Substitutions in a minibinder against ribosomal RNA large subunit methyltransferase E

The target was ribosomal RNA large subunit methyltransferase E from Desulfosudis oleivorans.

Target sequence: MKRDPTKGRKTPDHYARKAKTEHYPARSVYKLQEIQKKHNVLKPGNAVLDLGCFPGSWMMFAAETVGRGGKVTGIDLKKVATHMPAQATSLQEDIYEIDREALAGTLGPLDVVLSDMAPDTMGNKFTDAARSFHLAAAALDLALFLLKPGGHFVCKVFQGEDFQNFVNMVKAEFERHKVFKPETCRKDSKETYVIGFSKKESTHVGS

Starting binder sequence: SFPERGVRSLEGLLARAREAIRAGRFEEAEALLREAAGFHKVLVWFYRREGIPLPAALDSVRREVRRLRREVAAQ

Computed backbone of the complex, before any changes:
Amino acid sequence: MKRDPTKGRKTPDHYARKAKTEHYPARSVYKLQEIQKKHNVLKPGNAVLDLGCFPGSWMMFAAETVGRGGKVTGIDLKKVATHMPAQATSLQEDIYEIDREALAGTLGPLDVVLSDMAPDTMGNKFTDAARSFHLAAAALDLALFLLKPGGHFVCKVFQGEDFQNFVNMVKAEFERHKVFKPETCRKDSKETYVIGFSKKESTHVGS
Amino acid sequence: SFPERGVRSLEGLLARAREAIRAGRFEEAEALLREAAGFHKVLVWFYRREGIPLPAALDSVRREVRRLRREVAAQ
Repeated sequence: MKRDPTKGRKTPDHYARKAKTEHYPARSVYKLQEIQKKHNVLKPGNAVLDLGCFPGSWMMFAAETVGRGGKVTGIDLKKVATHMPAQATSLQEDIYEIDREALAGTLGPLDVVLSDMAPDTMGNKFTDAARSFHLAAAALDLALFLLKPGGHFVCKVFQGEDFQNFVNMVKAEFERHKVFKPETCRKDSKETYVIGFSKKESTHVGS
Repeated sequence: SFPERGVRSLEGLLARAREAIRAGRFEEAEALLREAAGFHKVLVWFYRREGIPLPAALDSVRREVRRLRREVAAQ
């Protein structure tokens, strides 16, 4: 078997070139496109929240998918400078500090919450996995507050000691769940996506 | 166990925040303290959902996060 001369090195990512050609700010959009193709979480007319939206690729794709009858709001610590369709708006906020009641009043009930949040890489696998879990848990907490019953949740989280606990948290609150690793992810990446389908009604409603 | 790991994770964030404060890295300290405050809320939710009694350590962590955030804000 011939040795691949690029093995052990990151190959030039043709997804980055494809993103530029298709006018997306970053290649991460193709991860969401794979999720959408396989699981159909976004629908025309949906109200969508995108957590960790910088630089705007997921917002752009979500806005295109939901159309002008839908609405996409992005939240990130970083300002999104990319020009967005009229149905898409970004807020510069910290998810750990956001006033979720004010946000609910502004956004109204949501159909889908997306999170592509990841910690800045610090070079320590265990610290990065714990920080990823903290972000994912915060995203889930916010999603459970903002989602309609029947709404969907898509969240990046790194493999790690608490990964199964996060999956169990999602499983407890959604009628179905999936763990999905997009083919556009590098093979050595710890990143994975957990999808919650159809948020359960509250126990007071379901009794 | 996850509950014990969750408390240790919060204590680790506090230790890192104290180190950042000692080094004068106040923006870093505030970021760590915001993360700790956010995750504390999630742990409380988890304990309550699972019917597990809240350990005294969680309240101690909450008070210490608030105290350190006030110290950083005064800088």

All structures and binding outcomes here were predicted by computation, and none was measured in an experiment.

The first mutant put tryptophan in place of Glu35, in binder helix 2. The glutamate lay against target Tyr96, formed a salt bridge with Arg131 and hydrogen-bonded to His134. The substitution was predicted to weaken binding greatly and was dropped. No reliable binding pose emerged, perhaps because the bulky, uncharged ring could not replace those polar interactions.

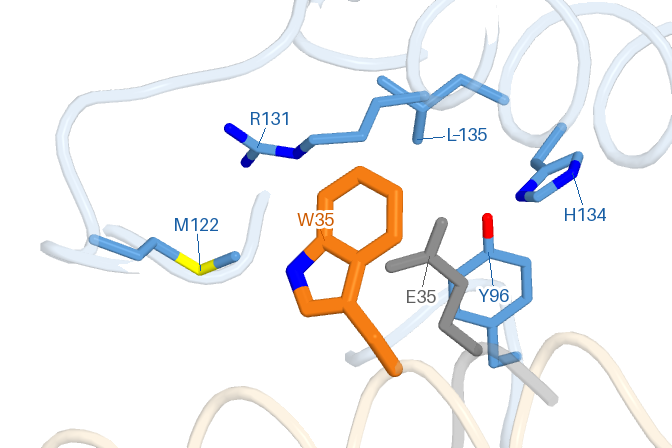
Tryptophan (orange) in place of Glu35 (gray), with target residues including Tyr96, Arg131 and His134 in blue. Dashes in these pictures mark polar contacts in a single prediction; the text goes by what most predictions agree on, which may be fewer bonds.

Glutamine in place of Glu35 kept the shape of the side chain facing target Tyr96, Arg131 and His134, without its charge. Predicted binding weakened sharply, and the starting design remained the running best. This mutant could not be placed with confidence either. Since glutamine can still form hydrogen bonds, the negative charge opposite Arg131 was probably what mattered.

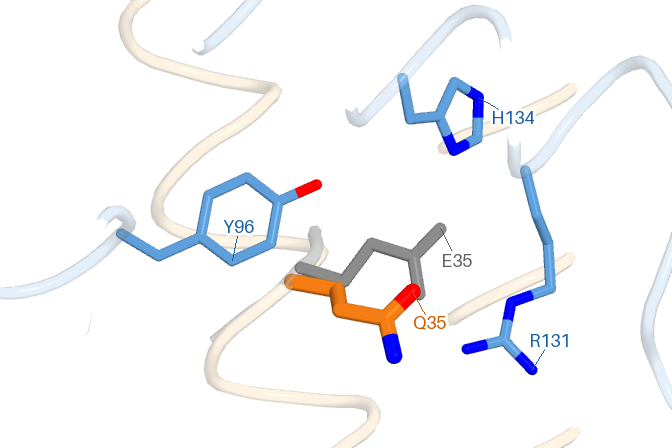
Glutamine in place of Glu35, with target Tyr96, Arg131 and His134.

In binder helix 3, tyrosine went in place of Arg69, which had a salt bridge to target Glu97. This was predicted to weaken binding and was not kept. The tyrosine found no lasting partner on the target, and binder Trp45 lost contact with target Met169. The missing charge pair was the simplest explanation.

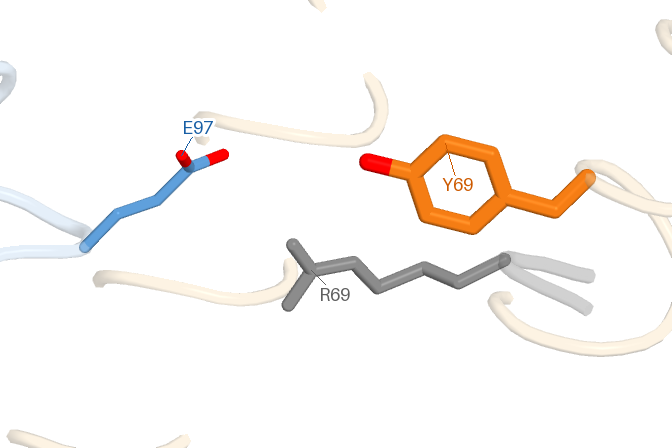
Tyrosine in place of Arg69, with target Glu97.

Next came arginine in place of Trp45, a helix 2 residue that rested against target Met169 and Glu173. The substitution was predicted to strengthen binding greatly, and this mutant became the running best. The binder shifted, and Arg45 formed a salt bridge with target Asp141 while lying against target Arg100, despite their like charges. Binder Phe2 now reached target Met169, and binder Arg16 paired with target Asp128, although binder Arg5 left target Glu161. The gain plausibly came from the Asp141 pairing together with the new pose.

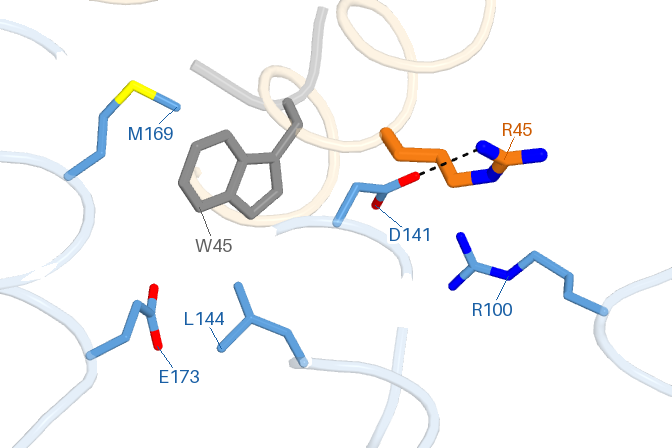
Arginine in place of Trp45, with target Arg100, Asp141, Leu144, Met169 and Glu173.

With Arg45 retained, asparagine was put in place of Val42, which sat in helix 2 against target Ala137, Ala138 and Asp141. Binding was predicted to weaken considerably, so valine stayed. Asparagine touched only Ala138, and binder Glu35 lost its hydrogen bond to target His134. A polar amide probably suited the alanine methyl groups poorly.

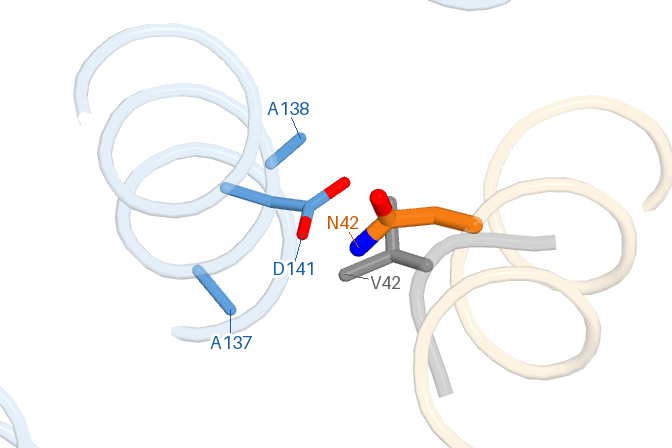
Asparagine in place of Val42, with target Ala137, Ala138 and Asp141.

Isoleucine in place of Glu28 changed a helix 2 residue that leaned on target Met122. The prediction was for weaker binding, and the mutant was set aside. Isoleucine only grazed Met122, and the salt bridge from binder Arg16 to target Asp128 disappeared, while one appeared between binder Lys41 and target Glu97. Although hydrophobic like methionine, the branched side chain may have lacked the reach of glutamate.

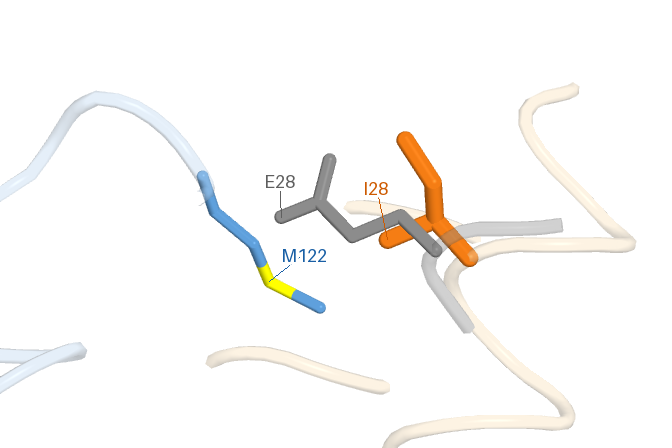
Isoleucine in place of Glu28, with target Met122.

Alanine in place of Val42 shortened the side chain that met target Ala137, Ala138 and Asp141. It was predicted to weaken binding greatly and was discarded. Alanine reached only Ala137, and binder Phe46 came away from target Leu140 and Asp141. Being nonpolar was apparently not enough here without the bulk to fill the space.

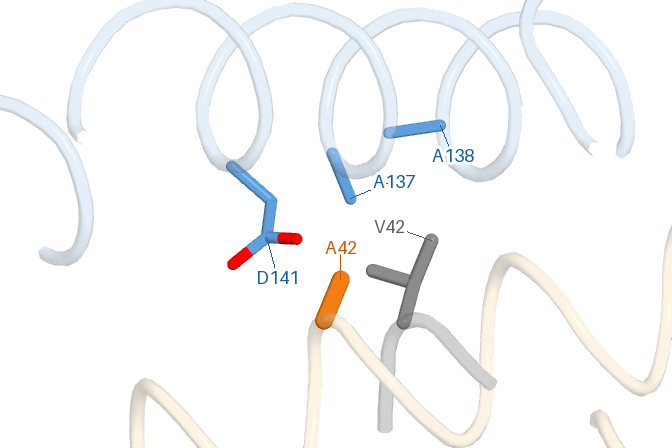
Alanine in place of Val42, with target Ala137, Ala138 and Asp141.

In binder helix 1, glutamine went in place of Gly6, which had no consistent contact with the target. Predicted binding strengthened, and Gln6 joined Arg45 in the running best. The new side chain lay against target Phe133 and hydrogen-bonded to Asp162. Binder Arg5 gained a hydrogen bond to target Asn165 and binder Arg49 a salt bridge to target Glu173, though some contacts lapsed, including that of binder Arg16 with target Asp128. Glutamine likely filled unused space, and may also have steadied the helix relative to flexible glycine.

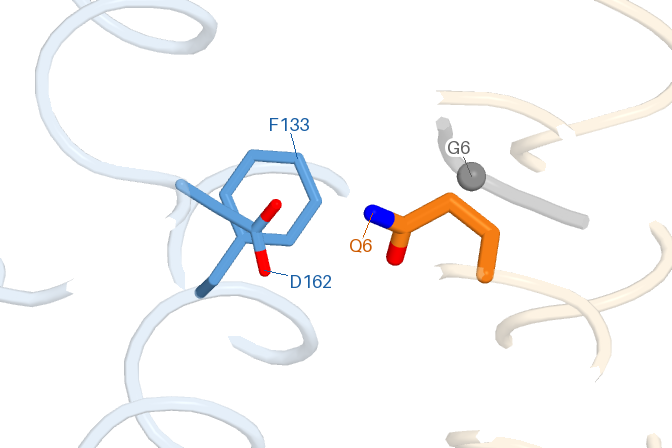
Glutamine in place of Gly6, with target Phe133 and Asp162.

The next mutant had aspartate in place of Phe39, whose ring extended from helix 2 to target Phe133 and His134. A large weakening of binding was predicted, leaving the running best unchanged. The complex had no dependable pose. A short, charged group was presumably costly to bury against these aromatic residues.

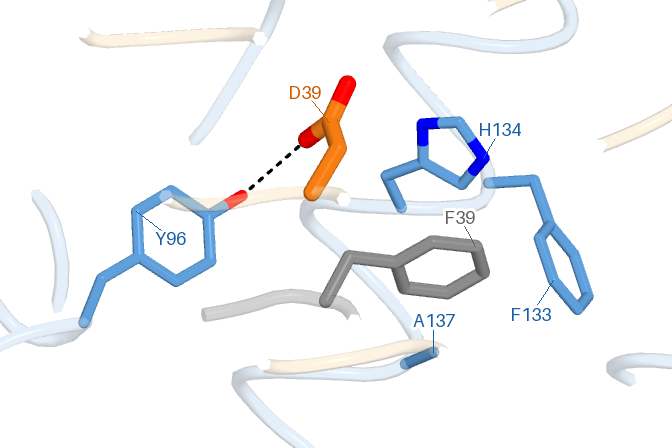
Aspartate in place of Phe39, with target Tyr96, Phe133, His134 and Ala137.

Lysine was then put in place of Arg5 in helix 1. The arginine touched target Glu161, formed a salt bridge with Asp162 and hydrogen-bonded to Asn165. Predicted binding was essentially unchanged, and arginine was retained. Lysine gave up the Asn165 bond but formed salt bridges with both Glu161 and Asp162, suggesting that either positive side chain could serve this acidic patch.

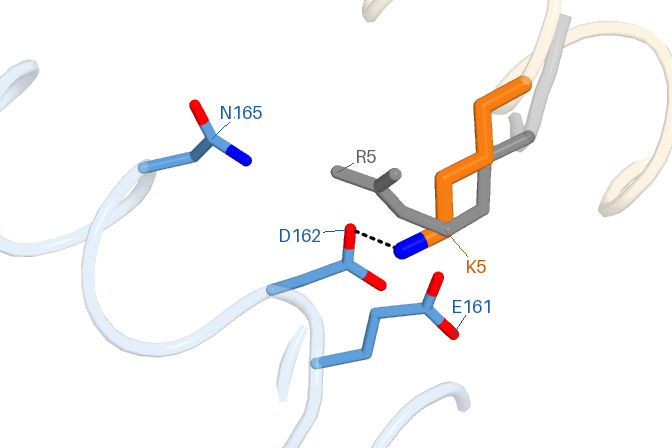
Lysine in place of Arg5, with target Glu161, Asp162 and Asn165.

Isoleucine in place of Val42 added a carbon to the side chain facing target Ala137, Ala138 and Asp141. This was predicted to leave binding about the same, so the running best kept valine. Isoleucine touched the same residues, consistent with a site that suited a branched, nonpolar group but gained nothing from the extra length.

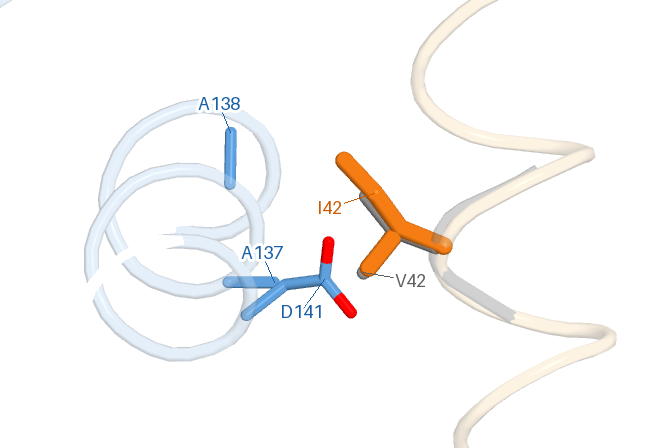
Isoleucine in place of Val42, with target Ala137, Ala138 and Asp141.

Another helix 1 mutant carried tyrosine in place of Ser9, a hydrogen-bond partner of target His134. Binding was predicted to weaken, and serine stayed. The ring lay against target Ala130 and His134 without that hydrogen bond, and binder Leu13 lost contact with His134. The added surface apparently did not make up for the interactions it displaced.

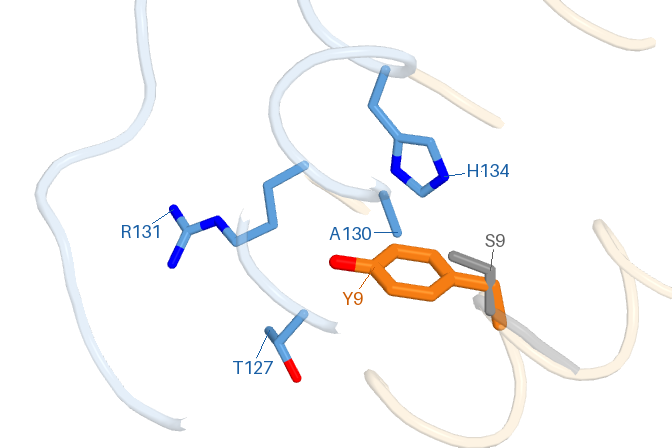
Tyrosine in place of Ser9, with target Thr127, Ala130, Arg131 and His134.

Proline in place of Phe39 altered the residue resting on target Phe133 and His134. The substitution was predicted to weaken binding severely and was rejected. Proline touched target Tyr96 and His134 but not Phe133, and binder Glu35 came off Tyr96. Losing the aromatic ring was the likely cost, possibly compounded by proline straining helix 2.

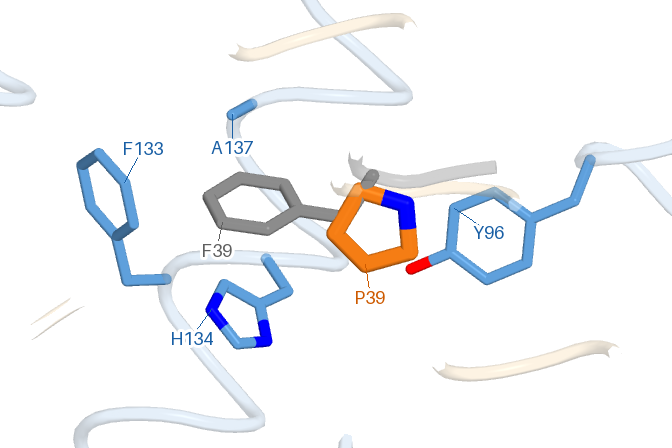
Proline in place of Phe39, with target Tyr96, Phe133, His134 and Ala137.

Glutamate in place of Phe39 offered target Phe133 and His134 a longer acid than aspartate. Predicted binding was again far weaker, and phenylalanine remained. No trustworthy pose was found. Together, the substitutions at this position suggested a need for a large hydrophobic side chain.

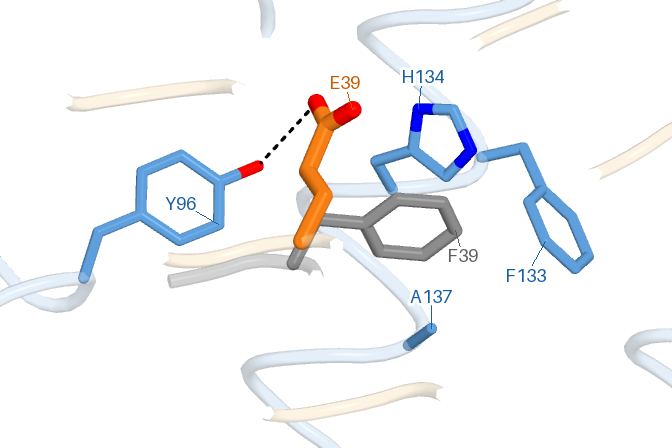
Glutamate in place of Phe39, with target Tyr96, Phe133, His134 and Ala137.

Histidine went in place of Gly38, a helix 2 residue that only brushed target Tyr96. It was predicted to weaken binding and was not carried forward. Histidine settled against target Tyr96 and Ala138, and its helix 2 neighbors gained contacts. In helix 1, however, binder Phe2 lost target Phe133, and binder Arg5 lost its polar bonds to target Asp162 and Asn165. The added bulk may have tipped helix 1 away.

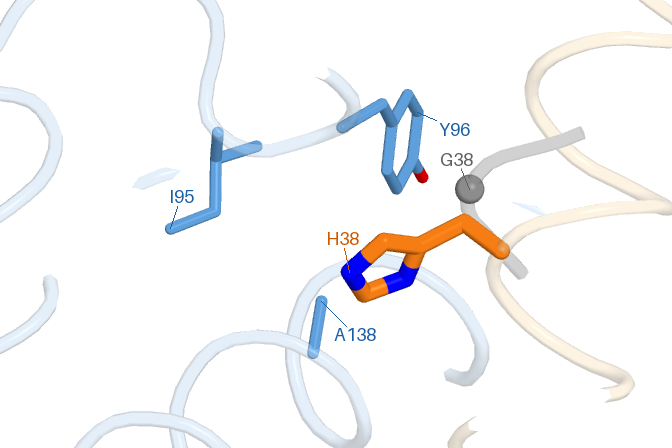
Histidine in place of Gly38, with target Ile95, Tyr96 and Ala138.

Tyrosine in place of Arg5 changed the residue that touched target Glu161, paired with Asp162 and hydrogen-bonded to Asn165. Binding was predicted to weaken greatly, and the running best stood. Tyrosine still lay against Glu161 and Asp162 but made neither the salt bridge nor the hydrogen bond. Given that lysine was tolerated, the loss of positive charge was the probable cause.

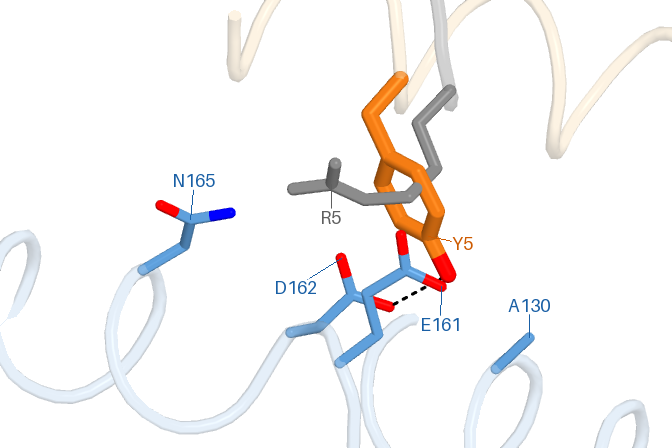
Tyrosine in place of Arg5, with target Ala130, Glu161, Asp162 and Asn165.

The best design overall carried glutamine in place of Gly6 and arginine in place of Trp45. It was predicted to bind far more strongly than the starting design, and its interface was modelled with confidence.

Final binder sequence: SFPERQVRSLEGLLARAREAIRAGRFEEAEALLREAAGFHKVLVRFYRREGIPLPAALDSVRREVRRLRREVAAQ

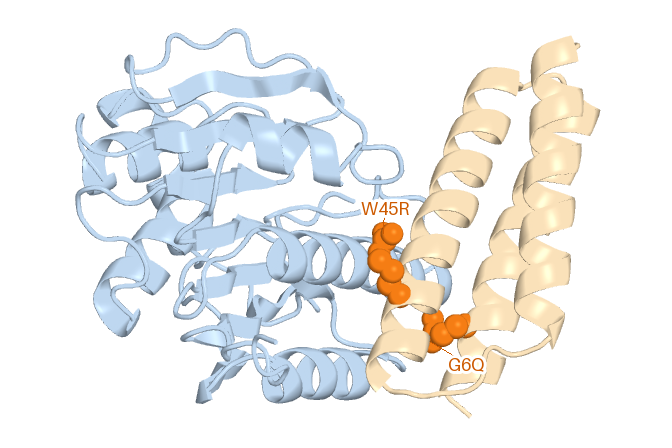
The final complex, with the target in pale blue, the binder in pale orange, and binder Gln6 and Arg45 as orange spheres.

The predictions favored a binder with a nonpolar center on helix 2, surrounded by charges that complemented the target. At the center, they favored the large hydrophobic ring of Phe39 against target Phe133 and His134, and valine or isoleucine at position 42 against target Ala137 and Ala138. Around it, they favored a negative charge at binder position 35 for target Arg131, arginine or lysine at 5 for target Glu161 and Asp162, arginine at 45 for target Asp141, and arginine at 69 for target Glu97. Hydrogen bonds from binder Gln6 to target Asp162 and from binder Ser9 to target His134 completed the pattern.

The changes to avoid most, by predicted loss of binding, were removing the charge at binder position 5 or 35, putting an acid or proline at 39, and making 42 smaller or polar. Tyrosine at 69 and isoleucine at 28 were disfavored to a lesser degree. So were rings at the small positions 9 and 38, where new local contacts came at the expense of existing ones.